Reading the interface between a minibinder and a bacterial peroxiredoxin

The starting design is a helical minibinder of 68 residues, modelled with its first, third and fourth helices resting against a bacterial thioredoxin-dependent peroxiredoxin.

Target sequence: MAIRTGDTACGFELPVRPGETVDVGAHLGTDKVVLLFFPLSFSPVCTDEFCTFRDDWSAYEDLGAKVFGICIDSPFVTAKFAEELGLPFPLLSDMNRDVAREWDVLHDDLFGMRDVAKRSAFVIDASGKVVYDSVSDDPGVQVDFDAIRAALG

Starting binder sequence: SLVEMMAIVYGASVDNFREALDRLRTEAEERGLDLEEPFEVAEELAEELGNVRAAFGAFNYFVQLQQQ

Structure prediction before any mutation:
């Protein structure tokens, strides 16, 4: 069953760079969490989306949000992408697809590539419940930033 | 072709993307298949081409093809 609004979020631990991991589960039930699944590091749509989060970062901080980006690219690329954009939040590598599969946000086929993450946003409240979800079948459609902030409160 | 489509997806010129992909295929296969060495090739390409999207987009596609 897909994890969606009304469900309890499942924790996970993923690489933020080669040899280093981040435990998202350590934040669940304590912090407000935003999960941003995205299809392709360095692509223009992903770049613009994350630059928007970066440029508005104080709003997310003021709302108490912990933000994590997730894609199936290798930890080398995800770490480089975060560095190139100067992101104030980590990008995590789900290279084995385990997290994206559990959250049911994988494309079956995206431009001939199997099991690439769909552009998705999940807002998880401080109790660990998913209070907002958006999962897009169209990689060209950015997340709804206003909806994410509204869900954070 | 699929390569041309992926160049468009990454917002890179088809020539730069194809050149980067061809070089990754050549140098990564000759050096073995752990990701560290292919990533160093991608870093060199980004500097040489002046285009991070072409270099790292090609790297991402290269890794995806290995996983198929």

On binder helix 1, M5, M6 and V9 gather around target F111, while Y10 lies against target L40, F42 and S43. On helix 3, L35, E36 and F39 cover target F76. Helix 4 runs from target F42 and P44, past V77, to R97 and M113. However plausible they look, the structures and binding effects described here are computed, not measured.

Each design changes the reference, meaning the best design so far, which at first is the starting one. Target residues are always labelled as such, and all others belong to the binder.

Problem. P38, in helix 3, has no steady contact with the target. What follows from changing P to A at position 38?

Solution. Predicted binding is greatly improved, and this design becomes the reference. A38 makes no steady contact either, but L35 now meets target S74, and Q64 reaches target I72 and moves its hydrogen bond from target R97 to D73. Proline disrupts helical hydrogen bonding, so alanine probably lets the helix settle better.

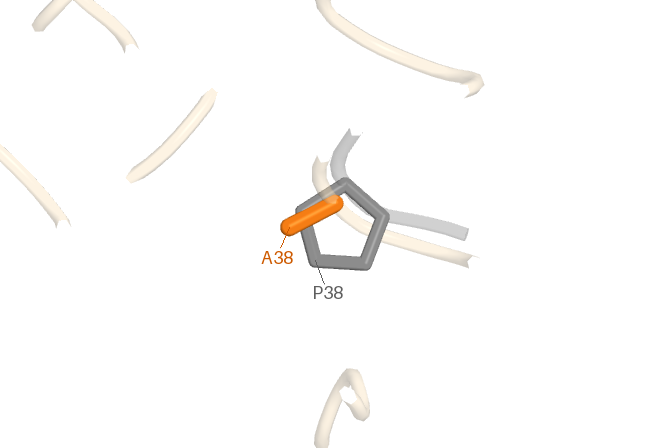
P to A at position 38, with no target residue near enough to draw; close-ups show old side chains in gray, new ones in orange and target residues in blue. Throughout, dashed lines are the polar contacts of just the one model drawn; the text follows the consensus of the predictions, so the two can differ.

Problem. Q64, in helix 4, touches target I72 and M113 and hydrogen-bonds to target D73. How does Q to Y at position 64 fare?

Solution. Computed binding goes up, so Y64 joins the reference. It keeps target M113 and hydrogen-bonds to the backbone of target R114. A broad ring beside methionine, anchored by that bond, may outweigh the contacts lost, including those of M6 with target F111 and L35 with target S74.

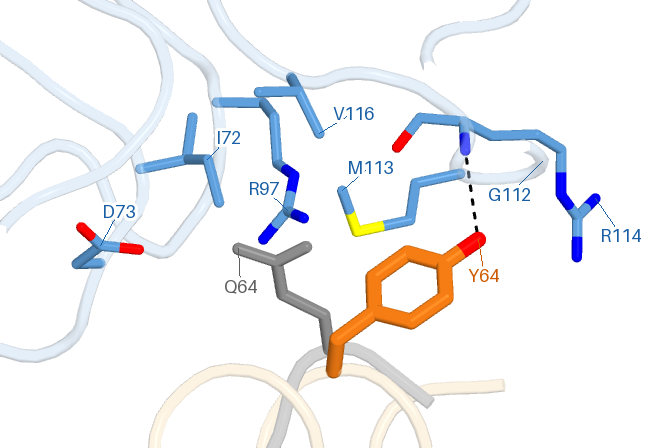
Q to Y at position 64, near target I72, D73, M113 and R114.

Problem. F56, in helix 4, lies against target F42 and K80. What does F to W at position 56 do?

Solution. The modelled interface deteriorates sharply, and F56 stays. Tryptophan reaches the same partners, but F39 loses target V77 and K80, which suggests that the larger ring crowds its neighbor.

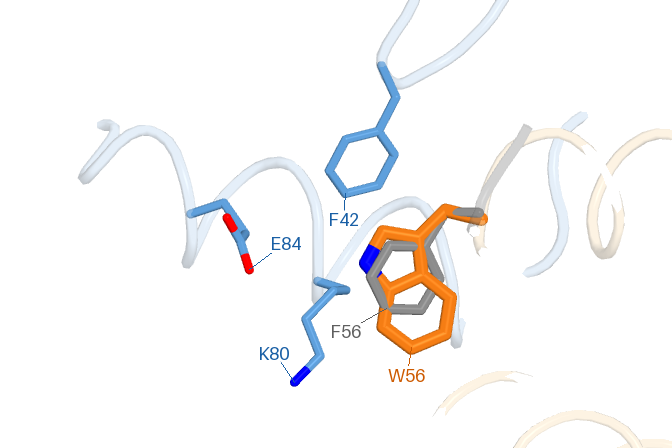
F to W at position 56, with target F42, K80 and E84.

Problem. E36, in helix 3, rests against target F76. What is the effect of E to V at position 36?

Solution. Predicted binding is reduced, and the change is dropped. Valine still touches target F76, so the contacts do not explain the loss. Its branched side chain may suit the helix less well.

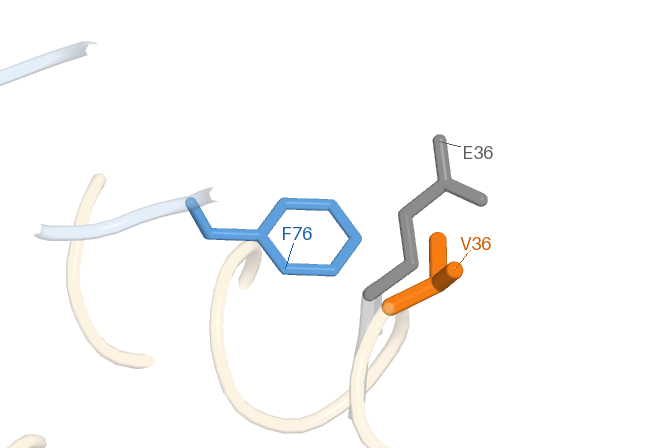
E to V at position 36, beside target F76.

Problem. In the reference, Y10 of helix 1 contacts target L40 and S43. What happens with Y to F at position 10?

Solution. Computed binding goes down, so Y10 remains. The ring keeps both partners, but N60 loses its contact and hydrogen bond with target D73. The tyrosine hydroxyl may indirectly support that polar arrangement.

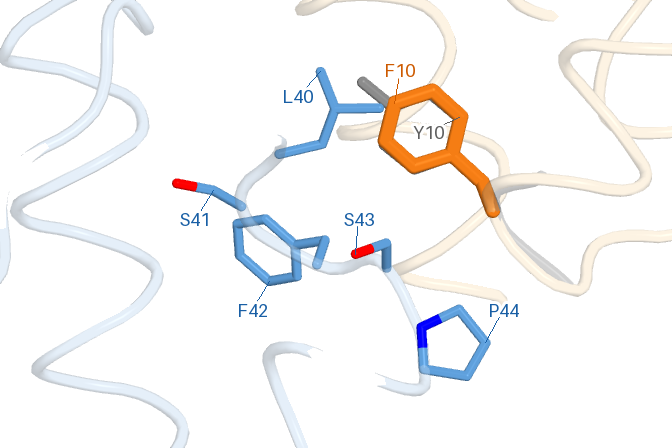
Y to F at position 10, alongside target L40 through P44.

Problem. E43, in helix 3, forms a salt bridge with target K80, and Y61, in helix 4, leans on target M113. What comes of E to D at position 43 with Y to E at position 61?

Solution. The modelled interface deteriorates, and neither change is kept. D43 preserves the bridge, whereas E61 only grazes target M113. Losing aromatic cover over methionine is a plausible cause, though the two changes are not separated.

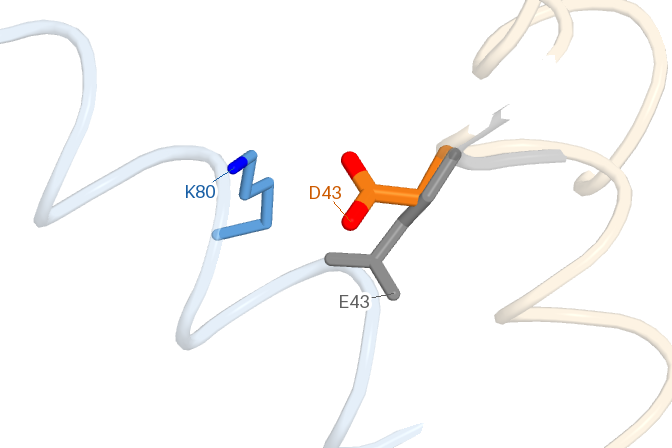
E to D at position 43, with target K80.

Problem. E36 touches target F76, and F56 touches target F42 and K80. How does the design respond to E to M at position 36 plus F to T at position 56?

Solution. Predicted binding is greatly reduced, and the reference stands. The binder cannot be placed reliably, so there are no new contacts to read. Removing the ring at 56 could be responsible, but this pair alone cannot establish that.

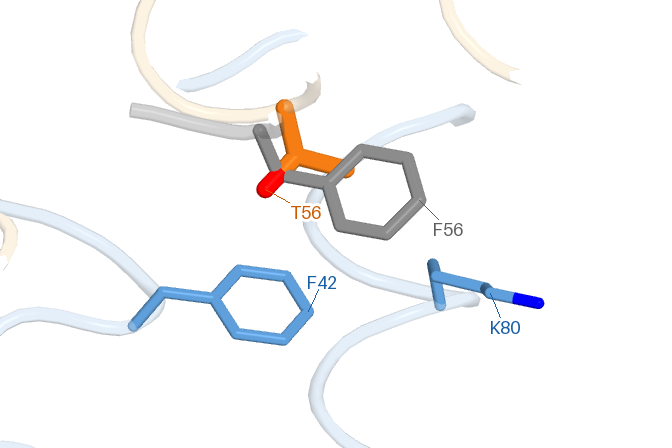
F to T at position 56, with target F42 and K80.

Problem. Y64 meets target M113 and the backbone of target R114, and the terminal Q68 lightly brushes that same arginine. What about Y to R at position 64 with Q to N at position 68?

Solution. Computed binding goes down steeply, and both changes are discarded. No dependable binding arrangement emerges. Replacing a ring with a positive charge near target R97 and R114 may be unfavorable, although N68 could contribute.

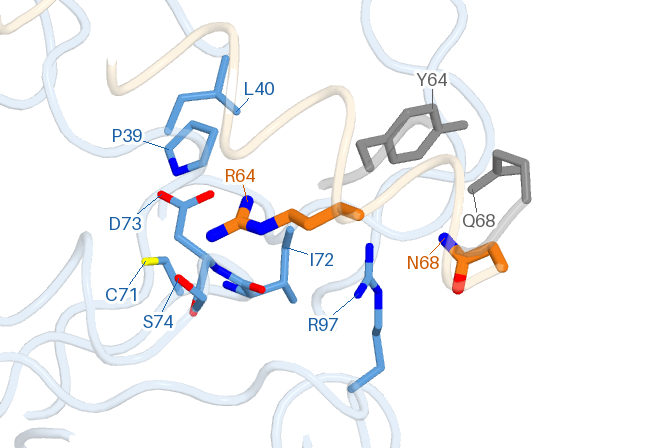
Y to R at position 64 and Q to N at position 68, laid onto the earlier design's pose, near target I72, D73, S74 and R97.

Problem. F56 sets its ring against target F42 and K80. What results from F to S at position 56 alone?

Solution. The modelled interface deteriorates severely, so F56 is retained. The binder's position on the target becomes uncertain. A small polar side chain probably leaves an important hydrophobic space unfilled, and since tryptophan also fares poorly, the site seems to need a particular size.

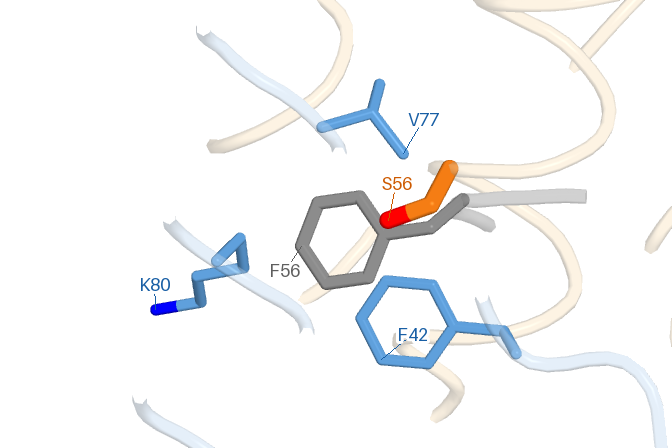
F to S at position 56, with target F42, V77 and K80.

Problem. N51, in a loop, has no steady target partner, while V52, in helix 4, touches target F42. What do N to D at position 51 and V to K at position 52 do together?

Solution. Predicted binding is improved, and both enter the reference. K52 lies against target E84 and forms a salt bridge with it, D51 has no steady contact, and L35 regains target S74. The charge pair is an appealing explanation, but aspartate may also stabilize the start of the helix, so the credit cannot be assigned.

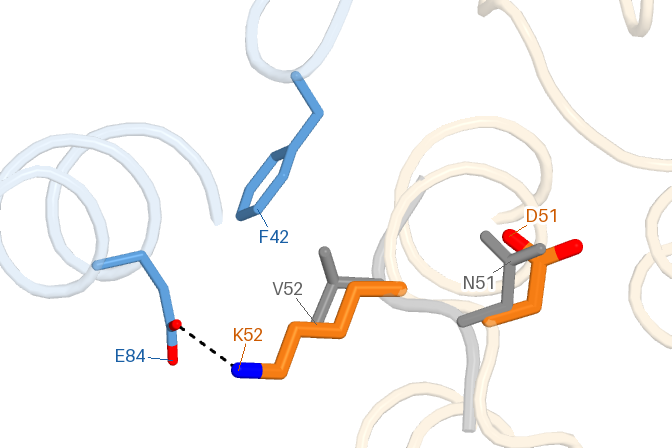
N to D at position 51 and V to K at position 52, with target F42 and E84.

Problem. Q67, in helix 4, hydrogen-bonds to target R97. How does Q to E at position 67 turn out?

Solution. Computed binding goes down, and Q67 stays. E67 forms a salt bridge with target R97, so the contacts offer no clear reason. Perhaps the bridge does not repay the cost of drawing a charge out of water.

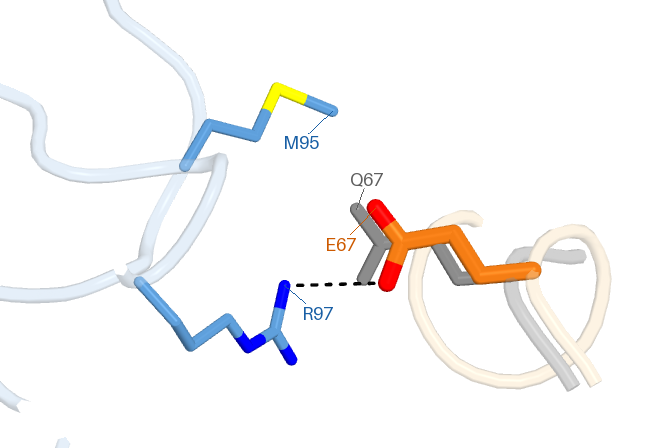
Q to E at position 67, with target M95 and R97.

Problem. M5, in helix 1, sits against target F111. What follows from M to V at position 5?

Solution. Predicted binding is essentially unchanged, and the reference keeps M5. Valine also reaches target F111, suggesting that a smaller hydrophobic group can serve here.

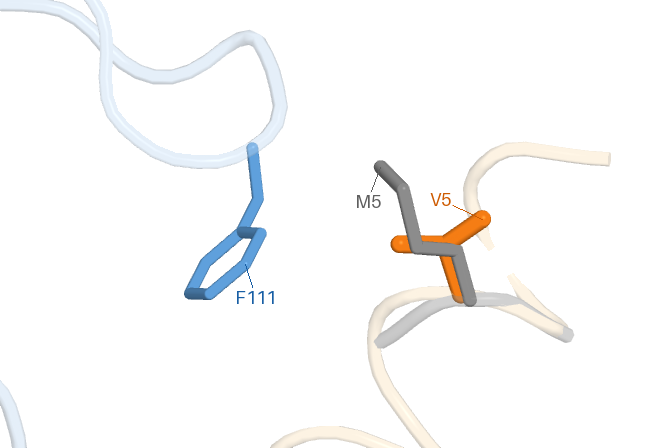
M to V at position 5, beside target F111.

Problem. F59, in helix 4, contacts target V77. What does F to W at position 59 bring?

Solution. The modelled interface deteriorates markedly, and the change is dropped. W59 touches target F42, F76, V77 and K80, while Y10 gains target F42 and V63 gains target V77. However, Y10 loses target L40, and L35 loses target S74 and M95. The bulky ring appears to win its contacts by disturbing the fit elsewhere.

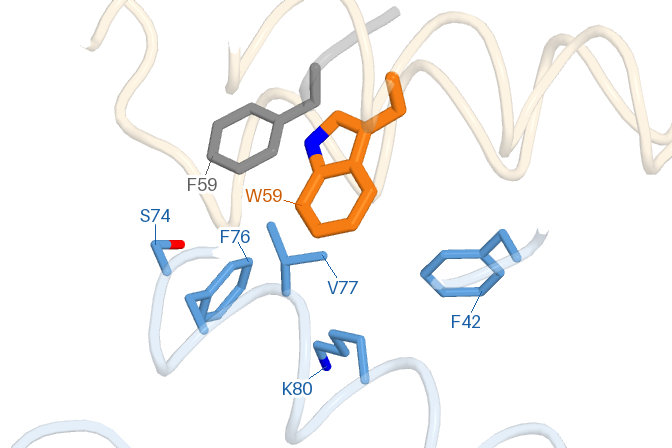
F to W at position 59, among target F42, S74, F76, V77 and K80.

Problem. L2, in helix 1, only skims target F111, and Q67 hydrogen-bonds to target R97. What happens when L to Q at position 2 accompanies Q to E at position 67?

Solution. Computed binding holds about level, and the reference stands. Q2 hydrogen-bonds to the backbone of target F111, and E67 pairs with target R97. Since E67 alone is unfavorable, Q2 may be offsetting its cost.

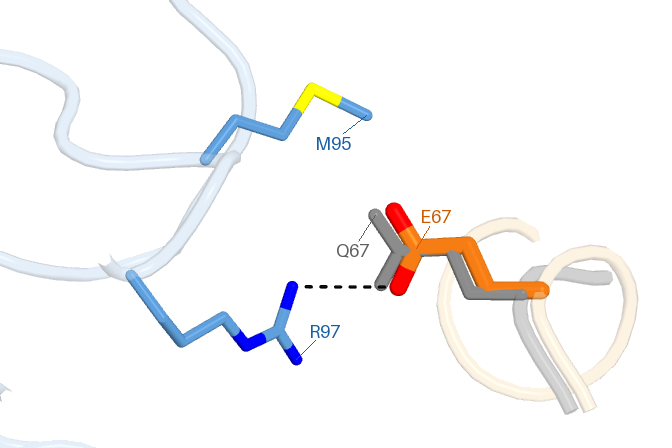
Q to E at position 67, near target M95 and R97.

Problem. E36 lies beside the ring of target F76. How does E to Y at position 36 fare?

Solution. Predicted binding is reduced, leaving E36 in place. Tyrosine maintains the contact, but L35 loses target S74. With valine also unfavorable, glutamate may offer a useful mix of helix preference and a water-friendly tip.

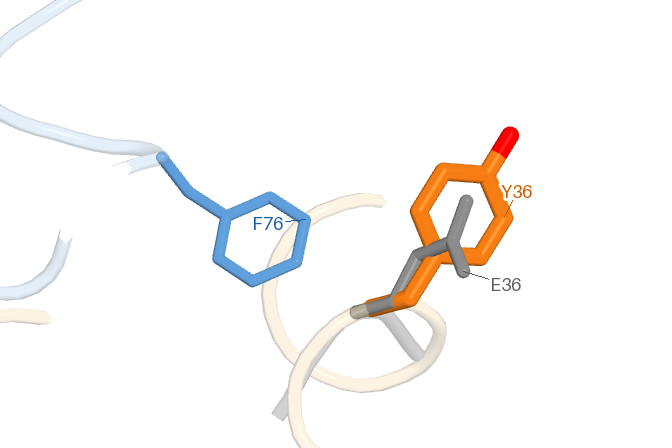
E to Y at position 36, beside target F76.

Problem. L35, in helix 3, nestles among target S74, F76 and M95. What is the effect of L to K at position 35?

Solution. Computed binding goes down sharply, and L35 is retained. Lysine makes only glancing contact with target F76 and M95. This largely nonpolar patch probably accommodates a charge poorly.

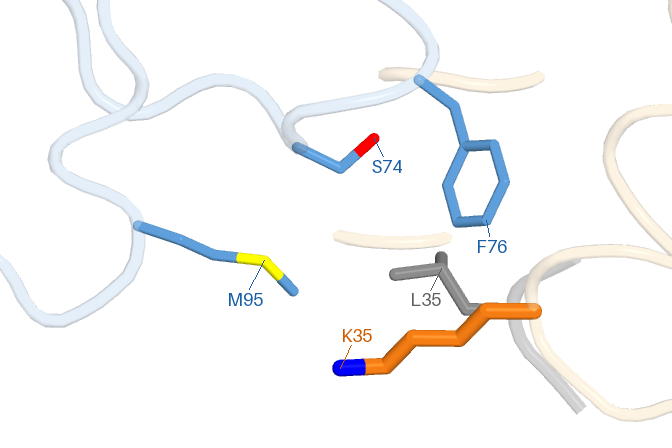
L to K at position 35, with target S74, F76 and M95.

Problem. M5 and V9 both touch target F111 from helix 1. What comes of M to R at position 5 with V to T at position 9?

Solution. The modelled interface deteriorates, and neither is carried forward. Both new residues still reach target F111. More polar surroundings may suit that ring less well, though either change could be responsible.

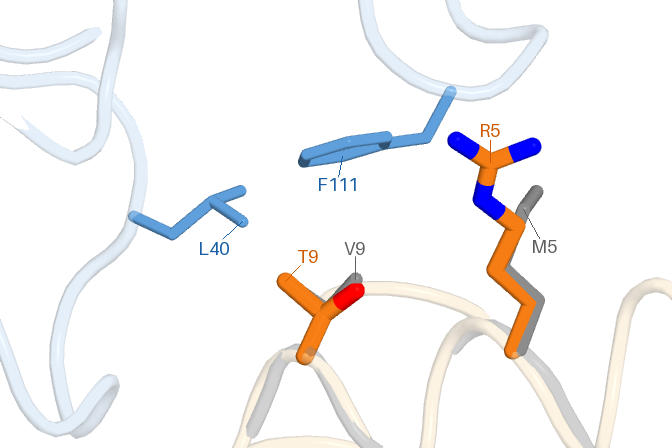
M to R at position 5 and V to T at position 9, with target L40 and F111.

Problem. V9 contacts target F111, and Q67 hydrogen-bonds to target R97. What about V to I at position 9 with Q to E at position 67?

Solution. Predicted binding is reduced, so the reference stays. I9 keeps target F111, E67 forms its salt bridge, and L35 loses target S74. E67 could account for the decline, and isoleucine shows no clear sign of compensating.

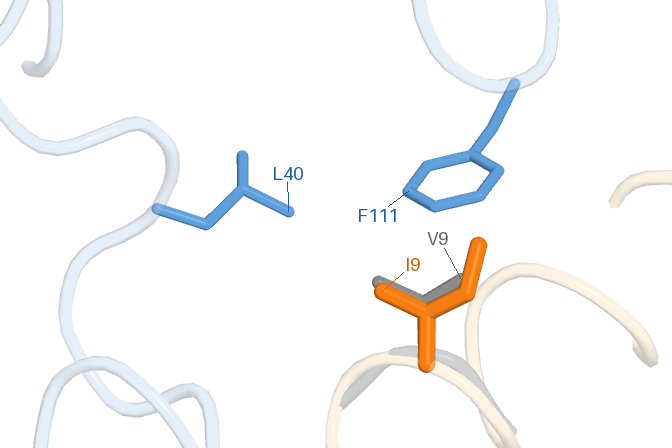
V to I at position 9, with target L40 and F111.

Problem. M6, in helix 1, and Y64 both touch target M113, and Y64 also hydrogen-bonds to the backbone of target R114. What do M to Y at position 6 and Y to H at position 64 produce?

Solution. Computed binding goes down a long way, and both are set aside. Y6 touches target L40, F111 and M113 and hydrogen-bonds to the backbone of target L110. H64 meets target I72 and M113, but positions 64 and 68 both lose their hydrogen bonds to target R114, and L35 loses target S74. Those losses, crowding by Y6, or both may be the cause.

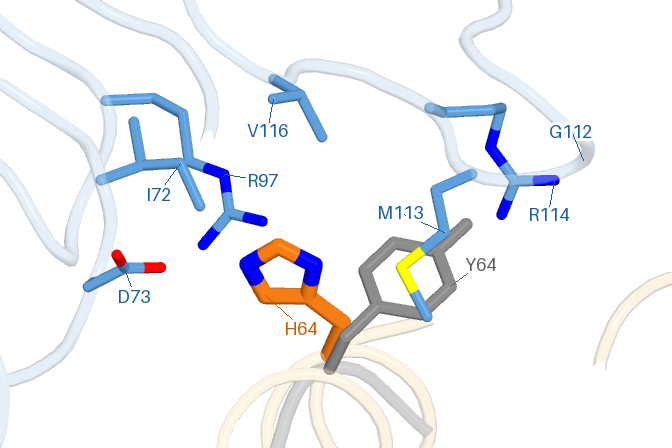
Y to H at position 64, near target I72, D73, M113 and R114.

The best design overall carries P to A at position 38, N to D at position 51, V to K at position 52 and Q to Y at position 64. Its predicted binding is greatly improved over the start, and its interface is modelled with confidence.

Final binder sequence: SLVEMMAIVYGASVDNFREALDRLRTEAEERGLDLEEAFEVAEELAEELGDKRAAFGAFNYFVYLQQQ

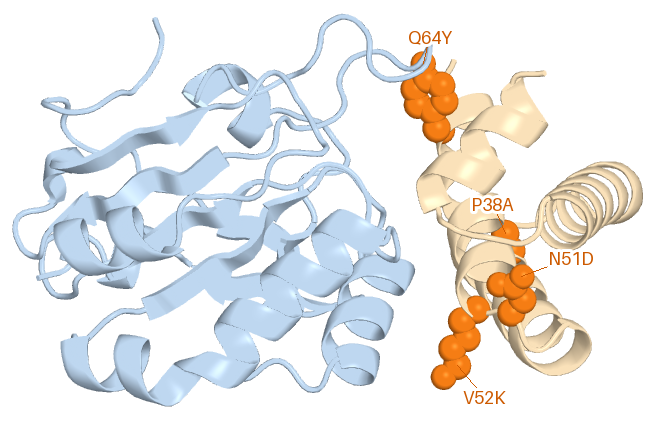
The final complex, with the target in pale blue, the binder in pale orange and the side chains that differ from the start as orange spheres.

Against this target, the predictions favor closely fitted hydrophobic side chains over target F42, F76, V77 and M95: leucine at 35 and phenylalanine at 56 and 59, supported by F39. Around target F111 and M113 they favor nonpolar or aromatic cover, with methionine or valine at 5 and a tyrosine at 64 that also bonds to the target backbone.

Around that core, the favored design keeps Y10 and E36, sets E43 and K52 opposite target K80 and E84, and offers the neutral N60 and Q67 to target D73 and R97. Residues without steady contacts seem to matter too, notably alanine at 38 and possibly aspartate at 51. The predictions argue against proline at 38, lysine at 35, a small polar residue at 56, tryptophan at 56 or 59, and glutamate alone at 67. An added contact or salt bridge does not by itself raise predicted binding.